Target, a four helix bundle protein from Pseudoalteromonas: MFQLTGYVMRFEDLRVWQRSADLACEIYLHFKQSKEFGLKDQITRSALSISSNIAEGYERITPKDYIRFLSYSKGSCGELRSQIYIALKIGEVDTTKATEWVEETRELSRMISALMKSIDAWE

Starting nanobody (VHH): QLQLVESGGGLVQAGGSLRLSCTASGSAIRMGWFRQGPGKEREFVASIMVAKGSPYYVDSVKGRFTISRDNAKNTLYLQMNSLKSEDTAVYYCAALVVDEDGYYNHWGKGTRVTVSS

A model of the two together, with the target as the first chain:
Amino acid sequence: MFQLTGYVMRFEDLRVWQRSADLACEIYLHFKQSKEFGLKDQITRSALSISSNIAEGYERITPKDYIRFLSYSKGSCGELRSQIYIALKIGEVDTTKATEWVEETRELSRMISALMKSIDAWE
Amino acid sequence: QLQLVESGGGLVQAGGSLRLSCTASGSAIRMGWFRQGPGKEREFVASIMVAKGSPYYVDSVKGRFTISRDNAKNTLYLQMNSLKSEDTAVYYCAALVVDEDGYYNHWGKGTRVTVSS
């Protein structure tokens, strides 16, 4: 069912959530057979945290709480980006895929910052 | 485009009451009131989450102001009781709108409230 308005009422309708969730799924599937258990555990946690914190922040009552969770999500973007570089250096992900994921973490971080700016006016 | 139309401003004596209204032409995730007093910057007054109805107030108006919403009319209200001269300001209706790409703030033109001593 397509939405007929331009306004979003649930976090599932946010592009930043949808894209972060898609990224997390890609990372989970990529590392499914990896024997690098330490990296696998950390990189999948970081990826999931981006979308999880967006969803949790969206459900908060006060703008201050929402901004706090968005800041956690932004931090997870940086953490994930760092881990992608490591995964590339040890051969767990190729250059093409690593580049795509790094660019996605940067775009997600930029989208989250824009959300934080708009919400900040309400405190 | 979302439009916000305020009404209900006017002149009132200190200790009196006034109710502001804001009719919205569209949907928002938060709606609220900001005000700008003479020589001051615009400041937050009160907000309400449209879906949950959860209110939030700046400390200086707690217990005196009540924000509410009529979902059927898409109209936001600010009931202002025990008014003080420092409440004199232009009151702006505001809406936080979210679409699939981001969050955007919308502002009304404002309605003037003057509290005389």
């Amino acid at each position: 069912m397509f939405q007929l308005t331009g306004y979003v009422m649930r976090f599932e309708d946010l592009r930043v959530w949808q894209r972060s969730a898609d990224l997390a799924c890609e990372i989970y599937l990529h590392f499914k057979q990896s024997k690098e258990f330490g990296l696998k555990d950390q990189i999948t946690r970081s990826a999931l945290s981006i979308s999880s914190n967006i969803a949790e922040g969206y459900e908060r009552i006060t703008p201050k709480d929402y901004i706090r969770f968005l800041s956690y999500s932004k931090g997870s973007c940086g953490e994930l980006r760092s881990q992608i570089y490591i995964a590339l250096k040890i051969g767990e992900v190729d250059t093409t895929k690593a580049t795509e994921w790094v660019e996605e973490t940067r775009e997600l971080s930029r989208m989250i910052s824009a959300l934080m700016k708009s919400i900040d006016a309400w405190e | 485009q979302l439009q916000l139309v305020e009404s209900g401003g006017g002149l009132v004596q200190a200790g009196g009451s006034l109710r502001l209204s804001c009719t919205a032409s569209g949907s928002a995730i938060r709606m609220g009131w900001f005000r700008q007093g003479p020589g001051k910057e615009r400041e937050f007054v009160a907000s309400i989450m449209v879906a949950k109805g959860s209110p939030y107030y700046v400390d200086s108006v707690k217990g005196r102001f009540t924000i509410s919403r009529d979902n059927a009319k898409n109209t936001l209200y600010l009931q202002m009781n025990s008014l003080k001269s420092e409440d004199t300001a232009v009151y702006y209706c505001a809406a936080l709108v979210v679409d699939e790409d981001g969050y955007y703030n919308h502002w009304g033109k404002g309605t003037r409230v003057t509290v005389s001593s």

The site spans the target's N-terminal stretch (Y7 to R15), the Y58 to Y66 segment, and the C-terminal helix around W122. Numbering is sequential along each chain, and residues are the nanobody's unless assigned to the target. All structures and effects on binding are computed, not measured, and reflect how a structure predictor judges the interface.

Step 1, A95I/N105R, is predicted to destabilize the complex relative to the starting baseline. In CDR3, N105 hydrogen-bonds to target W122 and the backbone of target S118, while A95 only grazes that tryptophan. The variant cannot be placed reliably. Arginine may be too long to keep those bonds, though either mutation could be responsible.

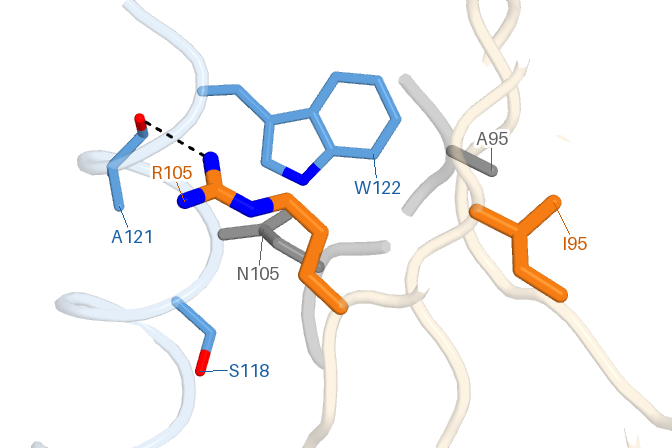
A95I/N105R near target S118, A121 and W122, with old side chains gray, new ones orange and target residues blue. Dashes in these pictures mark polar contacts in a single prediction; some don't hold up in repeat predictions, and the text doesn't count them.

Step 2, V97I, leaves computed binding about level. The CDR3 valine rests against target Y7, whereas isoleucine finds no steady partner. The nanobody shifts and V98 picks up target M9, perhaps compensating. The baseline stands.

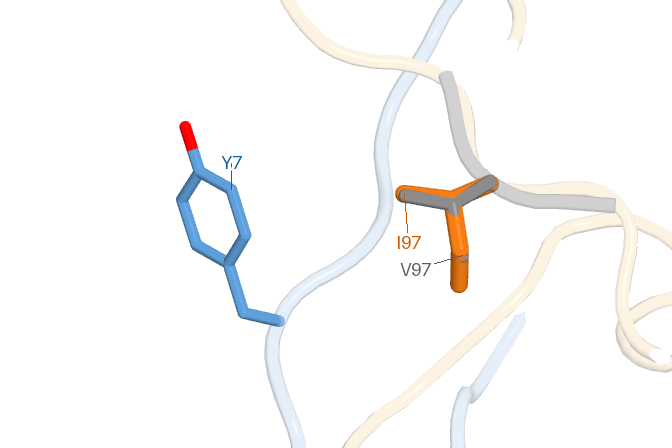
V97I beside target Y7.

Step 3, G32E/D101Q, is expected to reduce affinity. Glutamine lacks the charge for D101's salt bridge to target R15, and glutamate adds bulk and charge at a framework glycine close to target W122. Either could hurt, and no dependable pose emerges to separate them.

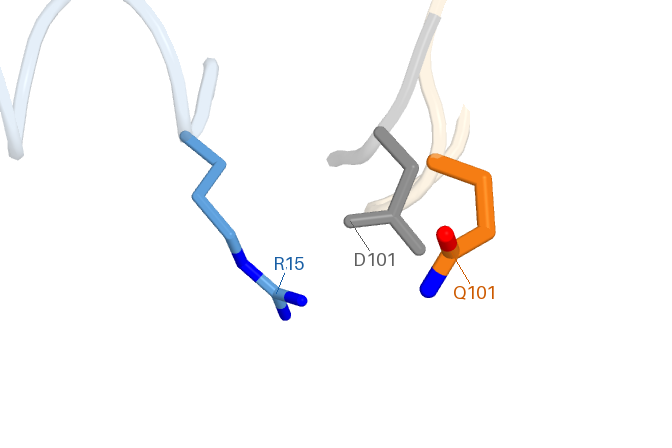
D101Q and target R15, with the variant laid onto the earlier pose.

In step 4, S54P/L96V underperforms in silico. L96 lies against target W122, and S54 in CDR2 brushes target I61. The new binding mode is uncertain, but valine may fall short of the tryptophan, or proline may distort CDR2.

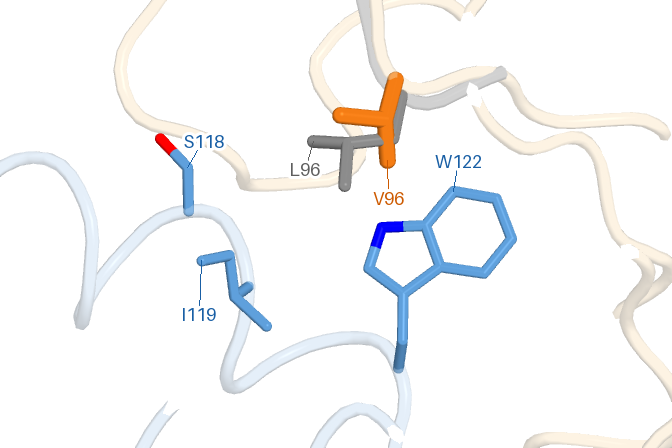
L96V overlaid on the earlier pose, near target S118, I119 and W122.

With step 5, A94F/V98A, computed binding goes down. A94 sits against target W122, where phenylalanine may not fit. V98 both packs and pairs backbones with target V8, and alanine offers less packing surface. Without a trustworthy pose, both explanations are tentative.

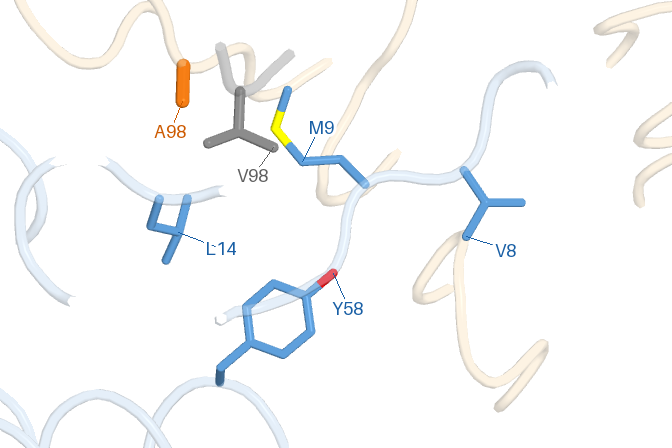
V98A with target V8, M9, L14 and Y58.

Step 6, A28L/E100G, is predicted to stabilize the complex greatly and becomes the baseline. Glycine gives up E100's salt bridge, backbone hydrogen bond and packing with target R15, while L28 in CDR1 only skims target M9 and Y58. The nanobody moves, however: S27 now meets target M9, I29 meets target Y58, and S54 replaces M49 against target I61. Y103 leaves target Y58 and Y66 and lies on target A114 and L115. A more flexible CDR3 may permit this new seating, but neither mutation is tested alone.

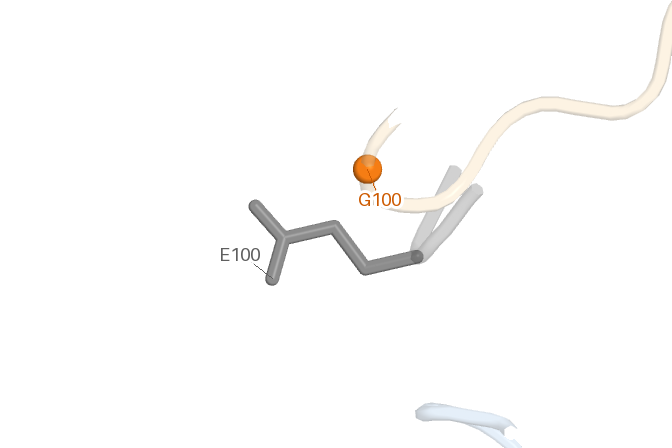
E100G, with the old binder laid onto the new pose.

Step 7, M31E, lowers computed binding. Both side chains make only marginal contact with target W122, and neighboring R30 loses its hydrogen bond to the backbone of target I61. The contacts explain little; a charge here may disturb the packing beneath CDR1.

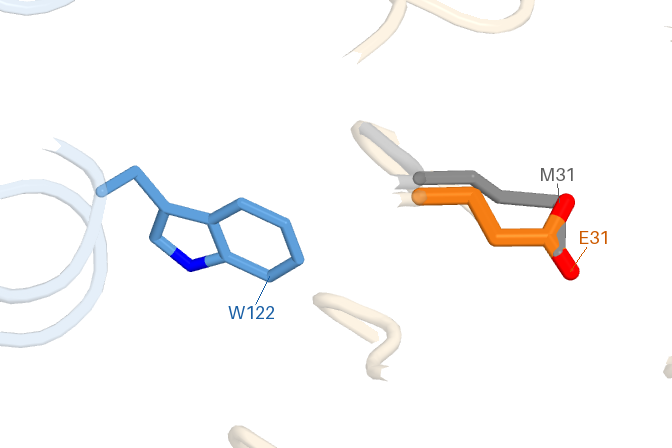
M31E near target W122.

Step 8, L28I/P55T, is expected to reduce affinity sharply. Position 28 loses its faint touch on target Y58, position 55 stays at the fringe of target I61, and R30's bond to that isoleucine disappears again. These changes seem small for such a drop, so altered loop shape may contribute.

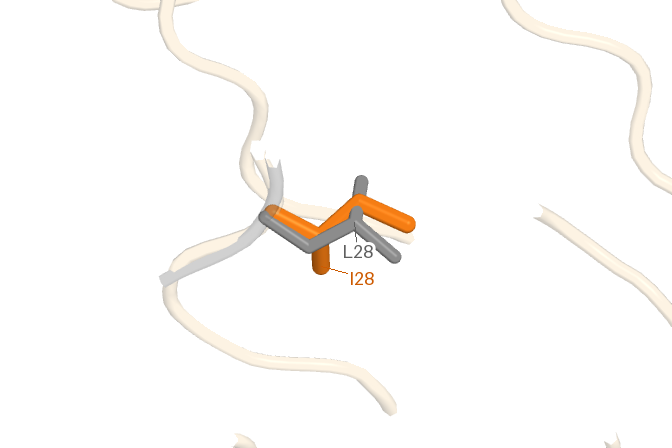
Close-up of L28I.

In step 9, V98L/Y103R underperforms badly in silico and yields no credible pose. In the baseline, V98 covers target M9, and Y103 covers target A114 and L115. Arginine plausibly suits that nonpolar helix face poorly, although the leucine may share the blame.

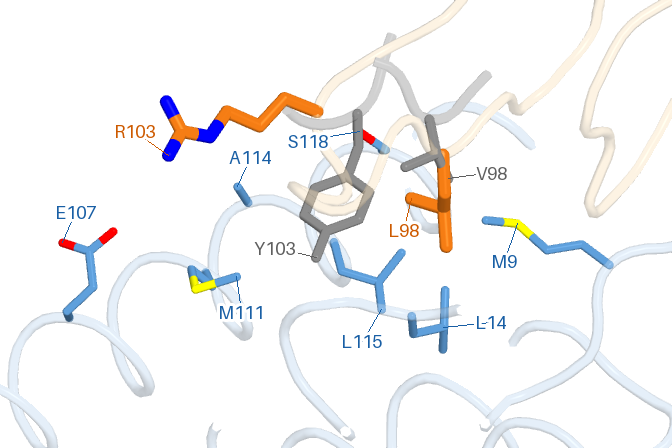
V98L/Y103R among target M9, L14, M111, A114 and L115.

Step 10, S47W/Y103K, is predicted to destabilize the complex severely. The small S47 sits against target W122, where another tryptophan could collide, and lysine replaces the ring on target A114 and L115 with a charged chain. The variant's placement is unresolved, so both causes are inferred.

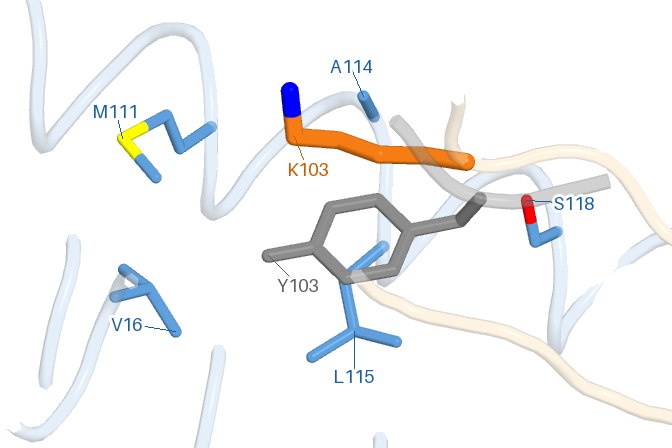
Y103K with target V16, M111, A114, L115 and S118.

Step 11, K52N/Y103F, makes no appreciable difference to computed binding. Phenylalanine keeps the packing on target A114 and L115. In CDR2, asparagine gives up K52's salt bridge to target E59, and R30's bond to target I61 also goes. The mutations may be neutral or may cancel, and the baseline is unchanged.

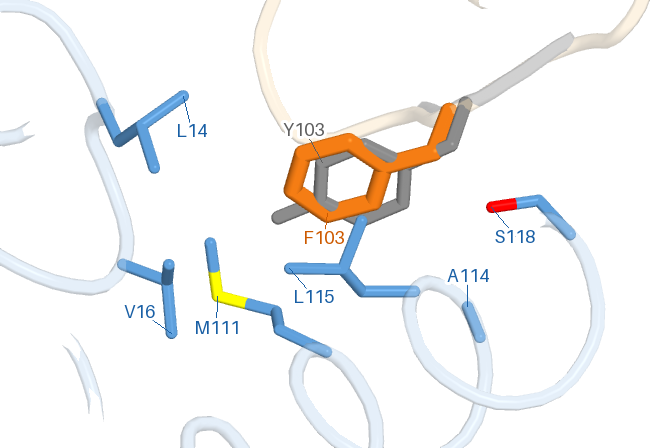
Y103F with target L14, M111, A114 and L115.

Computed binding falls in step 12, S27L. Leucine retains serine's contact with target M9 and adds target Y7, so the contacts do not account for the loss. This part of CDR1 may prefer a small or polar residue.

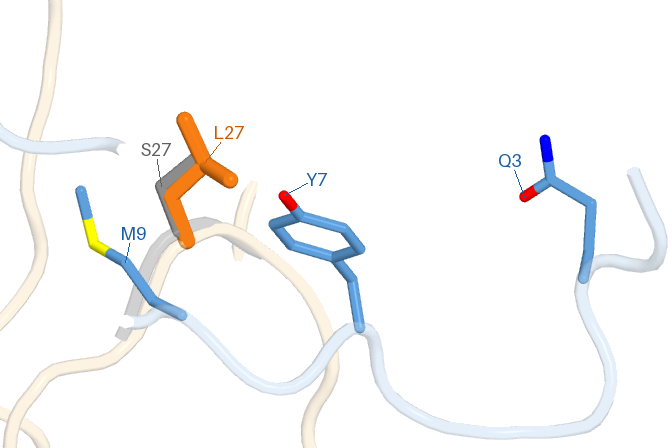
S27L beside target Q3, Y7 and M9.

Step 13, L96E, is expected to reduce affinity steeply. Leucine gives target W122 a hydrophobic partner, and with glutamate no convincing pose is found. This single mutation isolates position 96, and the likely cost is burying a carboxylate against the indole ring.

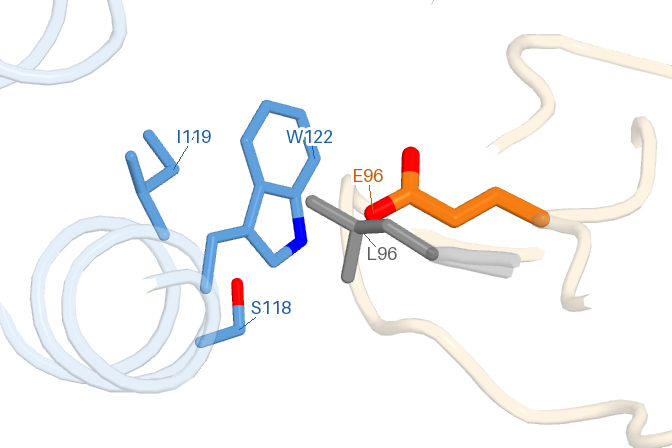
L96E near target S118, I119 and W122.

Step 14, S27W/I29L, underperforms in silico. Tryptophan keeps target M9 and reaches target D13, and leucine still meets target Y58, but R30 and S54 both lose their hold on target I61. As in step 12, bulk at 27 may be unwelcome, though I29L could also matter.

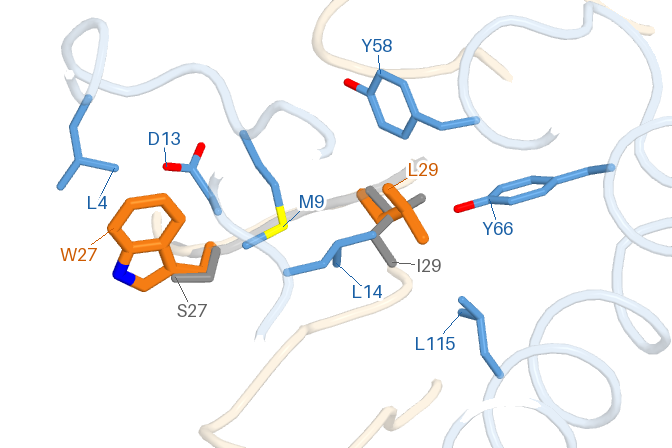
S27W/I29L with target M9, D13, Y58 and Y66.

Step 15, K52N, is expected to enhance affinity and joins the baseline. Lysine's packing and salt bridge with target E59 give way to glancing contacts with target Y58, E59 and R60, and R30's bond to target I61 is lost. The gain is not evident from these contacts; a short neutral side chain may simply cost less to accommodate. By comparison, Y103F probably offsets this benefit in step 11.

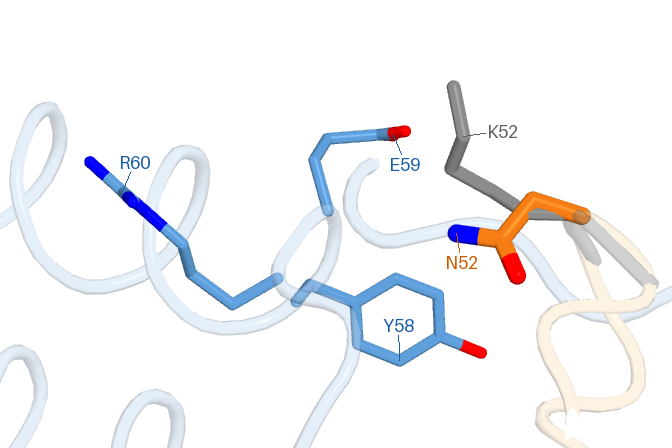
K52N beside target Y58, E59 and R60.

With step 16, A95F/V98M, computed binding drops heavily. Methionine keeps target M9 and adds target L14, while phenylalanine, like alanine, hardly reaches target W122. Y103 exchanges packing on target A114 for a backbone hydrogen bond to target S118. None of this clearly explains the loss, but a large ring may crowd the base of CDR3.

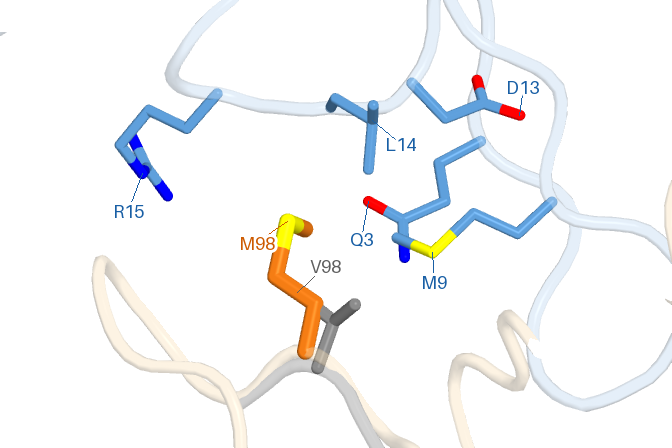
V98M among target M9, D13, L14 and R15.

Step 17, R30Y/S54A, is predicted to stabilize the complex and is carried forward. Tyrosine keeps arginine's packing on target P63 and W122 and extends it to target Y66 and I119, a largely nonpolar patch that should suit an aromatic ring. Alanine preserves serine's contact with target I61. The gain belongs to the pair, since neither is tested separately.

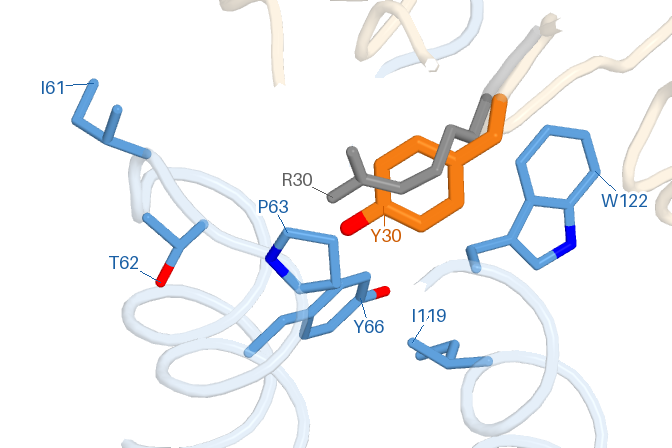
R30Y among target P63, Y66, I119 and W122.

The best design overall carries A28L/R30Y/K52N/S54A/E100G and far outperforms the start in silico: QLQLVESGGGLVQAGGSLRLSCTASGSLIYMGWFRQGPGKEREFVASIMVANGAPYYVDSVKGRFTISRDNAKNTLYLQMNSLKSEDTAVYYCAALVVDGDGYYNHWGKGTRVTVSS

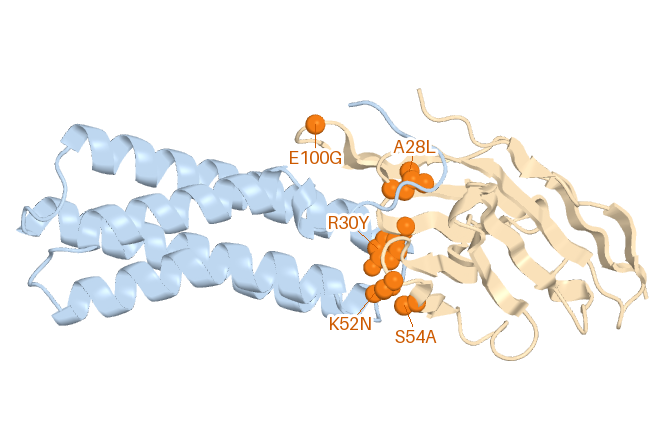
The final complex, with the target pale blue, the nanobody pale orange and side chains that differ from the start as orange spheres.

The predictions favor a binder that encloses target W122. Aromatic Y30, F34 and F44, aliphatic L96, and small S47 and A94 surround it, while N105 hydrogen-bonds to it and to the backbone of target S118. Leucine at 96 has the most direct support. Alongside this core, the favored design keeps an aromatic ring, preferably tyrosine, at 103 for target A114 and L115. It also has nonpolar I29 and M49 on target Y58, V98 on target M9 and L14, and acidic D101 paired with target R15 and R19.

Not every salt bridge appears worth keeping. The predictions prefer asparagine at 52, which ends up hydrogen-bonded to the backbone of target R60, and glycine at 100 together with leucine at 28. They disfavor glutamate at 31 or 96 and a bulky residue at 27. On the weaker evidence of paired mutations, they also argue against positive charge at 103 or 105 and larger side chains at 32, 47, 94 or 95.